# Binder side chains at the surface of a DUF4174 domain-containing protein

The site on this target, a DUF4174 domain-containing protein, mixes aromatic and aliphatic side chains with acids, lysines and exposed loop backbone. A binder has to cover the nonpolar groups while leaving their polar neighbours either a partner or access to water. The binder here is a helical miniprotein of 72 residues. All structures and binding outcomes below come from computation, and none is measured.

Target sequence: MYKLYMKKISTFLMISFMSISMSYASEKIILEDYINSFAWEKRIVLFISKSKYVYFINETDNFFKKNKCENDNRNLKYIRIVGDEVKKYNISEKFKNKYGMWLIGYDGQIKSYSSDISLLKEIYNIVDKMPLRKEEIIKQKIKCN

Starting binder: EEVNLDGLEDRVRELVQEGKPLDALEYKKRAALIIKAEAKEAGLSHRETRNEVASRTAPALNYLNEQGLGNF

In silico complex, binder last:
């Protein structure tokens, strides 16, 4: 009685655990939900590329490594999806089958897009023209060296 | 200044008309963050939360857009 009951409970728990684990392991990140989680806290720079575009990838990565203070000052969140990483996401139609870089405002609206590195050169100009950015500059205590 | 969500559009209009457009923008941003926090506490998804913020701030946003202030 006790051994059979314990064996039955252990088997049931194992099956339930495997079911939960399998469901959790198969779940993709809904990209639009991830972006929306930053609404009104961060502006987003979304980068989606194939692994073979090494120059584009390196220039983008270097921009965020080398300019951390200036990017943090503008609340810029870097979301990088390169090569097989796309398989981790459910990507909405506005980004699907499209490679490159998007600047997304606090309101979740696309402010700019480029298929090459040209947006990296314009991000600060675009953000700094925003009326709310002017308010942020007045109230910001941290300055970049 | 404490944010009153019921009077959000009226206060934003008042600040812009007083020549304080940057204060109006901060007031709206603070309102958006309060609504976001309330929606998350109520168990809304990220998408539902963004939609809730958008719908409840839309009148103030429409006015700010008319004034050329709606780019964030």
């Amino acid at each position: 009685m006790y051994k059979l009951y314990m064996k039955k409970i252990s088997t049931f728990l194992m099956i339930s655990f495997m079911s939960i684990s399998m469901s959790y392991a198969s779940e993709k990140i809904i990209l639009e939900d991830y972006i929306n989680s930053f609404a009104w806290e961060k502006r987003i720079v979304l980068f989606i590329s194939k692994s073979k575009y090494v120059y584009f990838i390196n220039e983008t990565d270097n921009f965020f490594k080398k300019n951390k203070c200036e990017n943090d000052n503008r609340n810029l969140k870097y979301i990088r999806i390169v090569g097989d990483e796309v398989k981790k996401y459910n990507i909405s139609e506005k980004f699907k089958n499209k490679y490159g870089m998007w600047l997304i405002g606090y309101d979740g609206q696309i402010k700019s897009y480029s298929s090459d590195i040209s947006l990296l050169k314009e991000i600060y100009n675009i953000v700094d023209k925003m009326p709310l950015r002017k308010e942020e500059i007045i109230k910001q205590k941290i300055k970049c060296n | 200044e404490e944010v009153n969500l019921d009077g959000l559009e009226d206060r934003v209009r008042e600040l812009v008309q007083e020549g304080k457009p940057l204060d109006a923008l901060e007031y709206k941003k603070r309102a958006a963050l309060i609504i976001k926090a309330e929606a998350k506490e109520a168990g809304l998804s990220h998408r539902e939360t963004r939609n809730e913020v958008a719908s409840r701030t839309a009148p103030a946003l429409n006015y700010l857009n008319e004034q050329g202030l709606g780019n964030f």

At the start, the binder's helix 2 lies across target W40, P131, L132 and E135. Helix 3 meets the target around E32 to S37, and the C-terminal loop places binder F72 against target W40, Y106 and L132.

## 1. R47K

Were the binder to take on R47K, the predicted result would be no change in binding. R47, in helix 3, forms a salt bridge with target E32, whereas the lysine only grazes target D33 and N36. That particular bridge seems dispensable, at least while the positive charge remains. R47 stays.

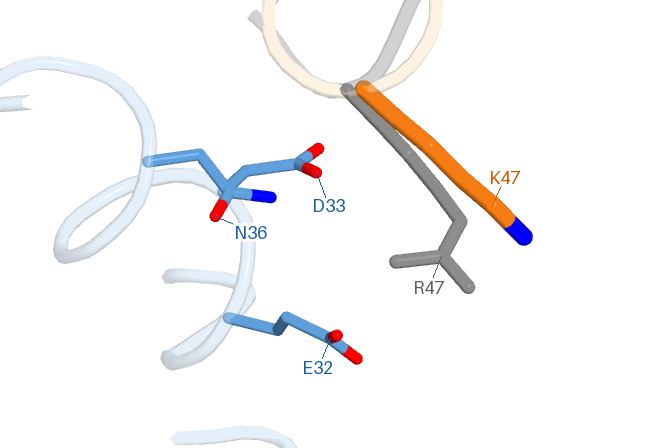
R47K, with the old side chain in gray, the new one in orange, and target E32, D33 and N36 in blue. These views use one predicted model apiece and draw its polar contacts as dashes; the description keeps to bonds found in a majority of the models.

## 2. A37K

Where A37K is made, the binder's modelled affinity is preserved. Neither alanine nor lysine at this helix 2 position keeps up a contact with the target, so the added charge presumably has nothing to act on. The mutation is not kept.

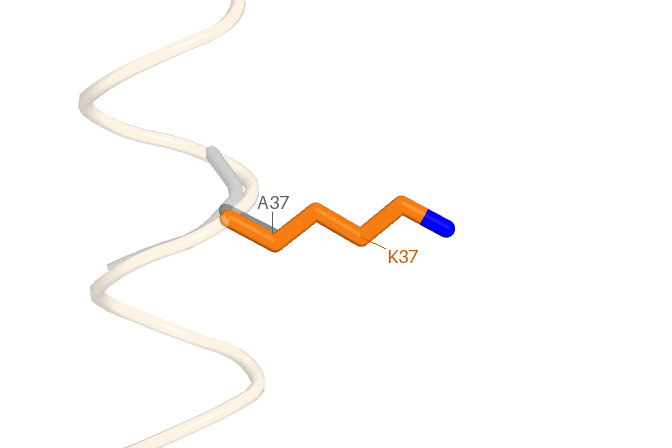
A37K, with no target residue near enough to be drawn.

## 3. L25A

The computed binding outcome for L25A, measured against the best design so far, is a loss. L25, in helix 2, rests on target P131 and L132, and the mutant cannot be placed on the target with confidence. A methyl group is probably too short to cover that nonpolar pair. L25 stays.

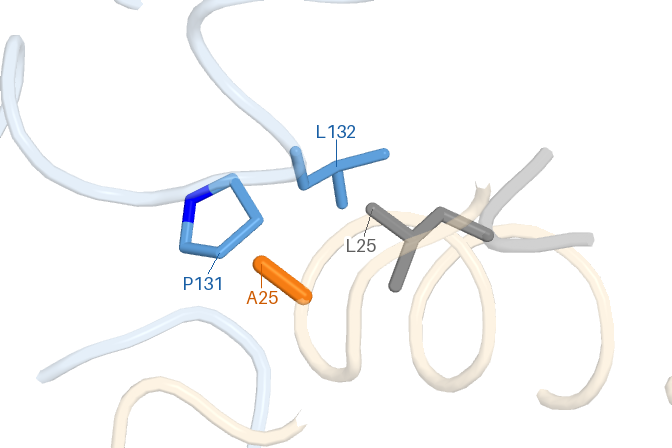
L25A laid onto the earlier design's pose, beside target P131 and L132.

## 4. F72P

In comparison to the best design so far, the binder carrying F72P shows a loss of predicted affinity. The terminal F72 nestles against target W40, Y106 and L132, and its backbone hydrogen-bonds to target R43. With proline, no reliable binding geometry emerges. Proline both removes the aromatic ring and constrains the backbone, and either could be responsible. F72 stays.

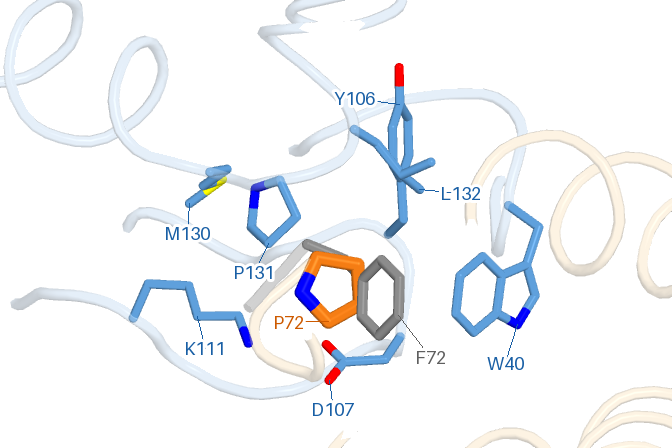
F72P among target residues including W40, Y106 and L132.

## 5. A32P

Were the binder to take on A32P, the expected result would be weaker binding. A32 sits in helix 2, directly against target W40, and the mutant's placement is uncertain. Proline lacks the amide hydrogen that a helix relies on, so it may distort the segment facing the tryptophan. A32 stays.

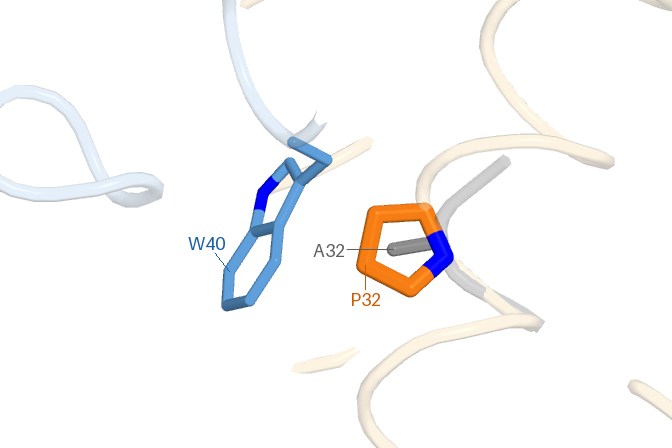
A32P laid onto the earlier design's pose, next to target W40.

## 6. L69M

Where L69M is made, predicted affinity holds level. Leucine and methionine at this loop position both lean on target P131, so one flexible nonpolar chain appears to serve as well as the other. Elsewhere, binder K28 picks up contact with target W40, and binder H46 loses it with target N36. L69 stays.

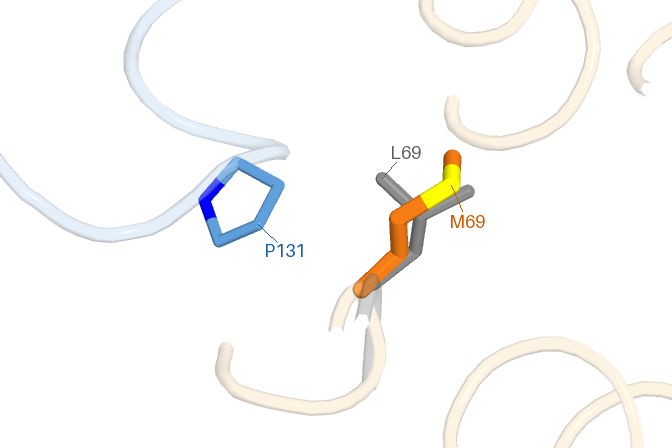
L69M beside target P131.

## 7. L33E

With the best design so far as the point of comparison, the modelled outcome for L33E is a loss of binding. L33, in helix 2, lies against target W40, while the mutant has no well-defined bound position. Glutamate is likely a poor cover for the indole ring, and it may also be repelled by nearby target E41. The mutation is dropped.

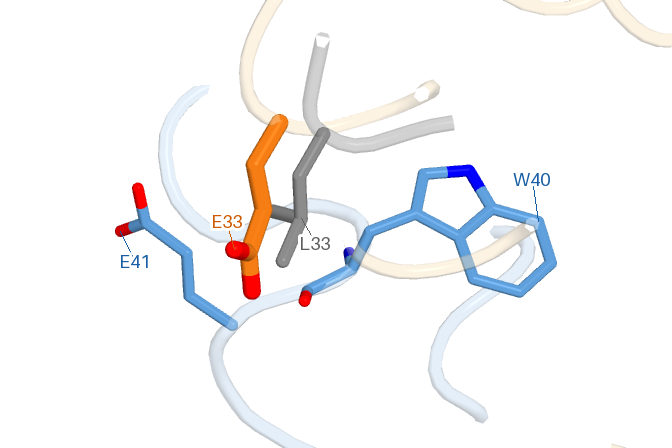
L33E with target W40 and E41.

## 8. E26K and R50Q

Compared with the best design so far, the binder carrying E26K and R50Q shows lower computed affinity. E26, in helix 2, forms a salt bridge with target K139 but also sits against the like charge of target E135. R50, in helix 3, pairs with target E32 and hydrogen-bonds to target N36 and the backbone of D107.

The double mutant does not dock convincingly. The shorter, neutral glutamine may fail to sustain the arginine's network, but its effect cannot be separated from the charge reversal at position 26. Neither mutation is kept.

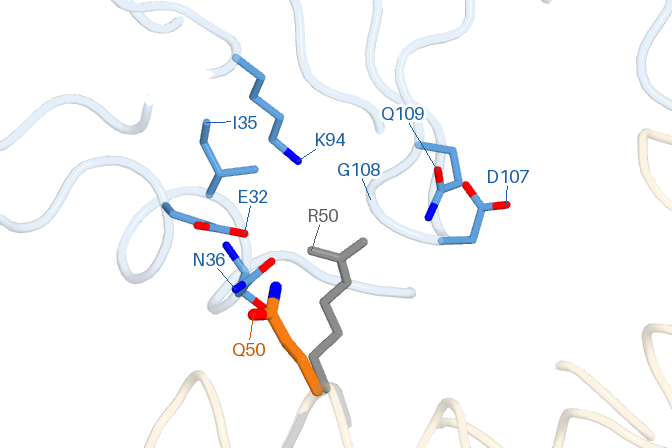
R50Q laid onto the earlier design's pose, with target residues including E32, N36 and D107.

## 9. A32W

Were the binder to take on A32W, binding would be predicted to weaken. Alanine fits closely against target W40, and with tryptophan in its place the complex is no longer modelled with confidence. There is probably too little room for a second indole here. A32 stays.

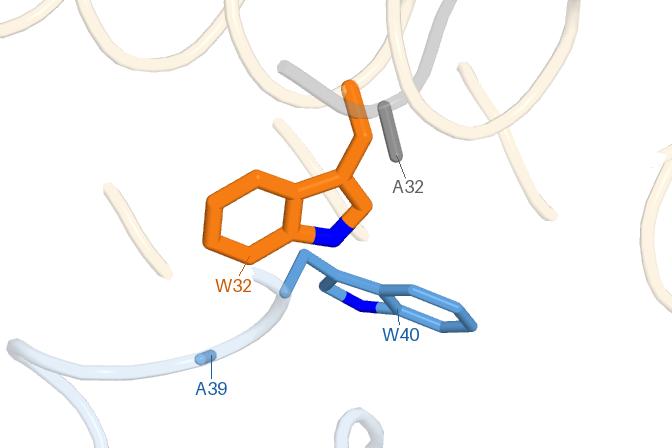
A32W with target A39 and W40.

## 10. H46T and L61Y

Where H46T and L61Y are made together, predicted affinity climbs sharply. Both lie in helix 3. T46 keeps the histidine's contacts with target D33 and S37 but gives up N36. L61 has no lasting contact with the target, whereas Y61 reaches target W40 and D107 and hydrogen-bonds to the latter.

The surroundings shift too. Binder K28 and K29 settle onto target W40 and binder F72 onto target D107. Binder R50 moves away from target G108 and the like charge of K94, and binder L69 leaves target P131.

Tyrosine plausibly suits this spot by offering a ring to the tryptophan and a hydroxyl to the aspartate, although neither mutation is tested alone. Both are carried forward in the new best design so far.

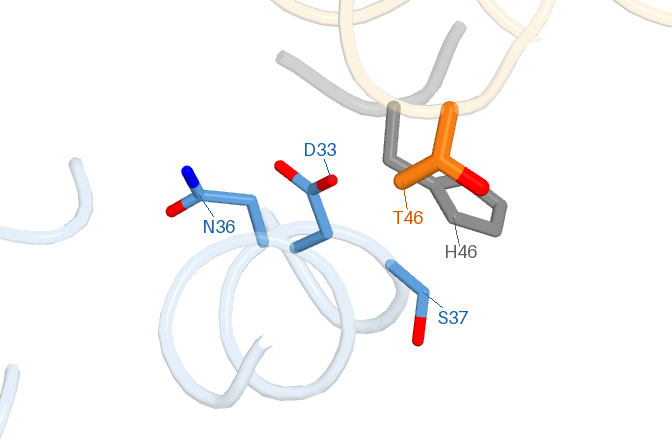
H46T with target D33, N36 and S37.

## 11. N71M

The predicted binding outcome for N71M, relative to the best design so far, is a large loss. In that design, loop residue N71 only brushes target K111, M130 and P131, yet the mutant finds no dependable bound arrangement. Such light contacts do not explain the size of the effect. N71 does hydrogen-bond to target K111 in the starting design, and it may help position binder F72. N71 stays.

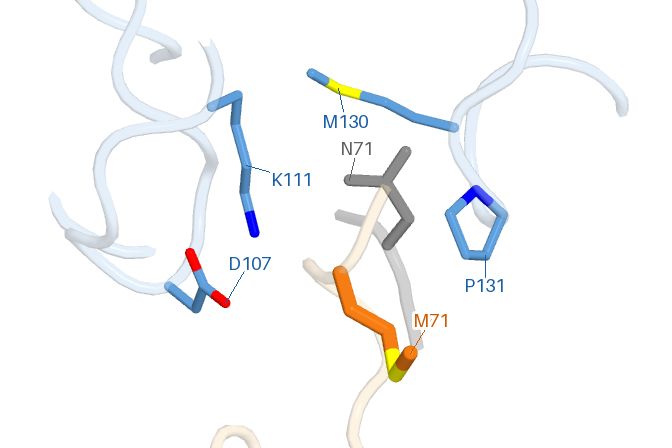
N71M with target D107, K111, M130 and P131.

## 12. K28F

In comparison to the best design so far, the binder carrying K28F shows a large gain in modelled affinity. Both side chains reach from helix 2 to target W40, and the mutant also restores the contact between binder F72 and target Y106. A phenyl ring probably covers the indole better than lysine does, without bringing a charge into a nonpolar cluster. K28F joins H46T and L61Y in the best design so far.

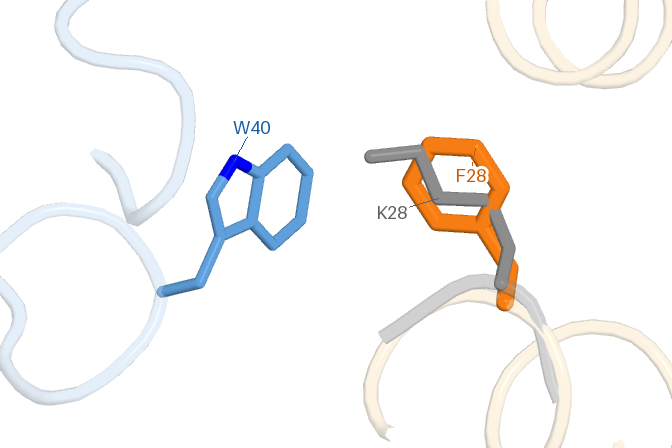
K28F against target W40.

## 13. E26R

Were the binder to take on E26R, computed binding would stay about the same. Arginine turns the like-charge pairing with target E135 into a salt bridge, but it creates a new one with target K139. Binder K29 also loses contact with target W40, and binder F72 with target Y106. With an acid and a base both nearby, the benefits and costs of either charge appear to cancel. E26 stays.

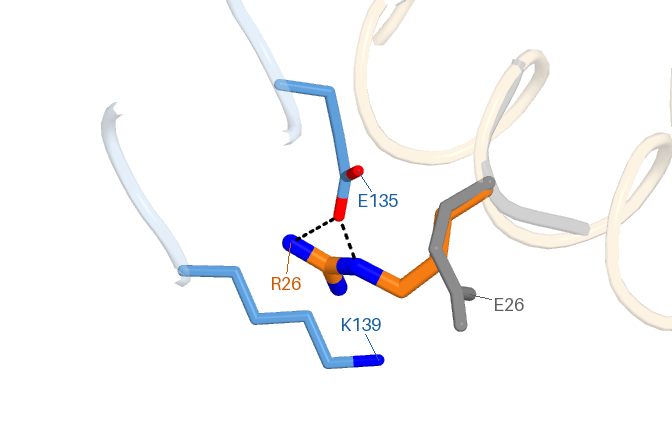
E26R with target E135 and K139.

## 14. L33Y

Where L33Y is made, expected affinity falls. The tyrosine lies against target E41 instead of W40, and binder K29 loses its salt bridge to target E136. Together with L33E, this suggests that the position needs a moderately sized nonpolar side chain that stays on the tryptophan. L33 is retained.

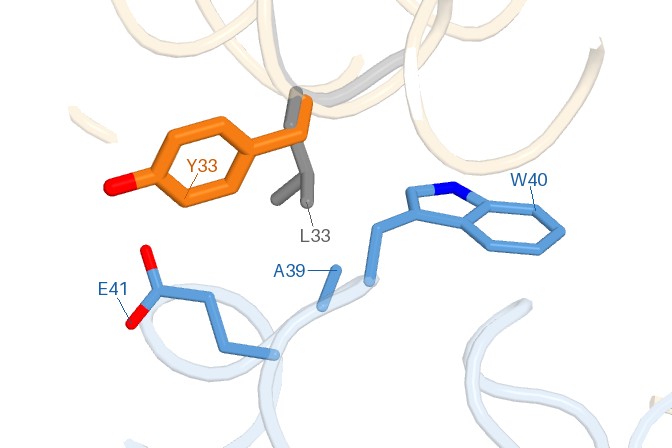
L33Y with target A39, W40 and E41.

## 15. A32L and Y61L

The computed binding outcome for A32L with Y61L, against the best design so far, is a heavy loss. L32 still touches target W40, but L61 gives up the tyrosine's contacts with target W40 and D107, including the hydrogen bond. Target D107 also loses its contacts with binder R50 and F72, and binder K29 comes off target W40.

New contacts from binder T46, R50 and L69, to target N36, E32 and P131 respectively, do not compensate. The pattern is consistent with an important role for Y61, though crowding by L32 could contribute. Neither mutation is kept.

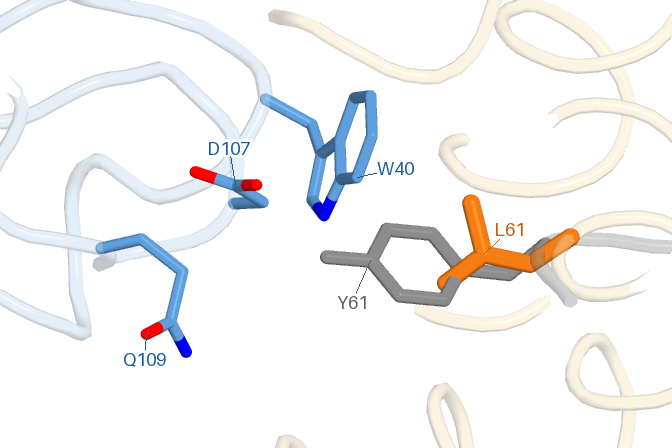
Y61L with target W40, D107 and Q109.

## 16. K29W

Compared with the best design so far, the binder carrying K29W shows essentially no change in predicted affinity. K29, in helix 2, runs along target W40, Y106 and L132 and ends in a salt bridge with target E136. Tryptophan touches the same residues and hydrogen-bonds to the backbone of target W40, but it cannot form the bridge. The exchange seems roughly even, and K29 stays.

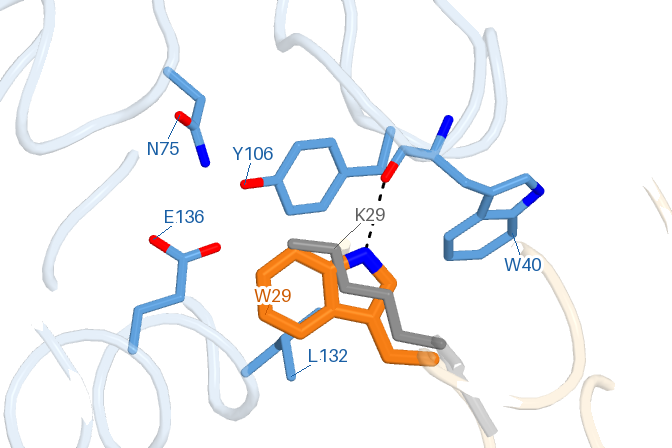
K29W with target W40, N75, Y106, L132 and E136.

## The best design and what the target wants

The best design overall carries K28F, H46T and L61Y. It is predicted to bind far better than the start, and its interface is modelled with confidence.

Final binder: EEVNLDGLEDRVRELVQEGKPLDALEYFKRAALIIKAEAKEAGLSTRETRNEVASRTAPAYNYLNEQGLGNF

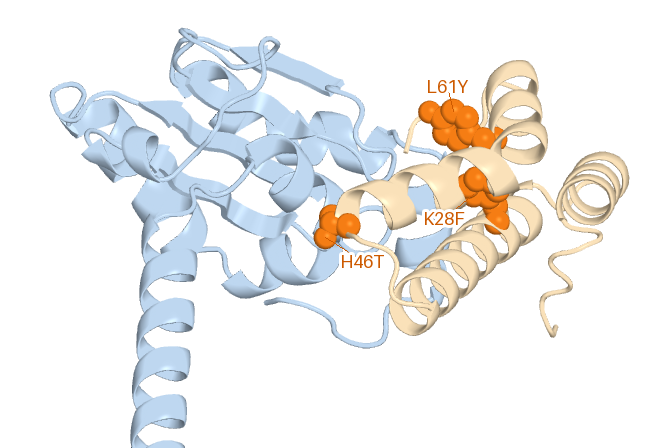
The whole final complex, with the target in pale blue, the binder in pale orange and the side chains changed from the start as orange spheres.

The predictions favor a binder that surrounds target W40. Binder F28, Y61 and F72 supply aromatic rings, L33 an aliphatic chain and A32 a small side chain where space appears tight. Y61 also hydrogen-bonds to target D107, although its benefit is seen only alongside T46. Position 25 favors leucine over alanine for covering target P131 and L132.

Around this core, the predictions favor keeping N71, which hydrogen-bonds to target K111 in the final model. Binder K36 and R50 bond to exposed target backbone, though neither is tested alone. Binder positions 26, 29, 37, 47 and 69 tolerate the single substitutions tried, with no predicted gain.

The changes to avoid, by these predictions, are proline or a bulky residue at binder position 32, glutamate or tyrosine at 33, a shortened side chain at 25, methionine at 71 and proline in place of the terminal phenylalanine.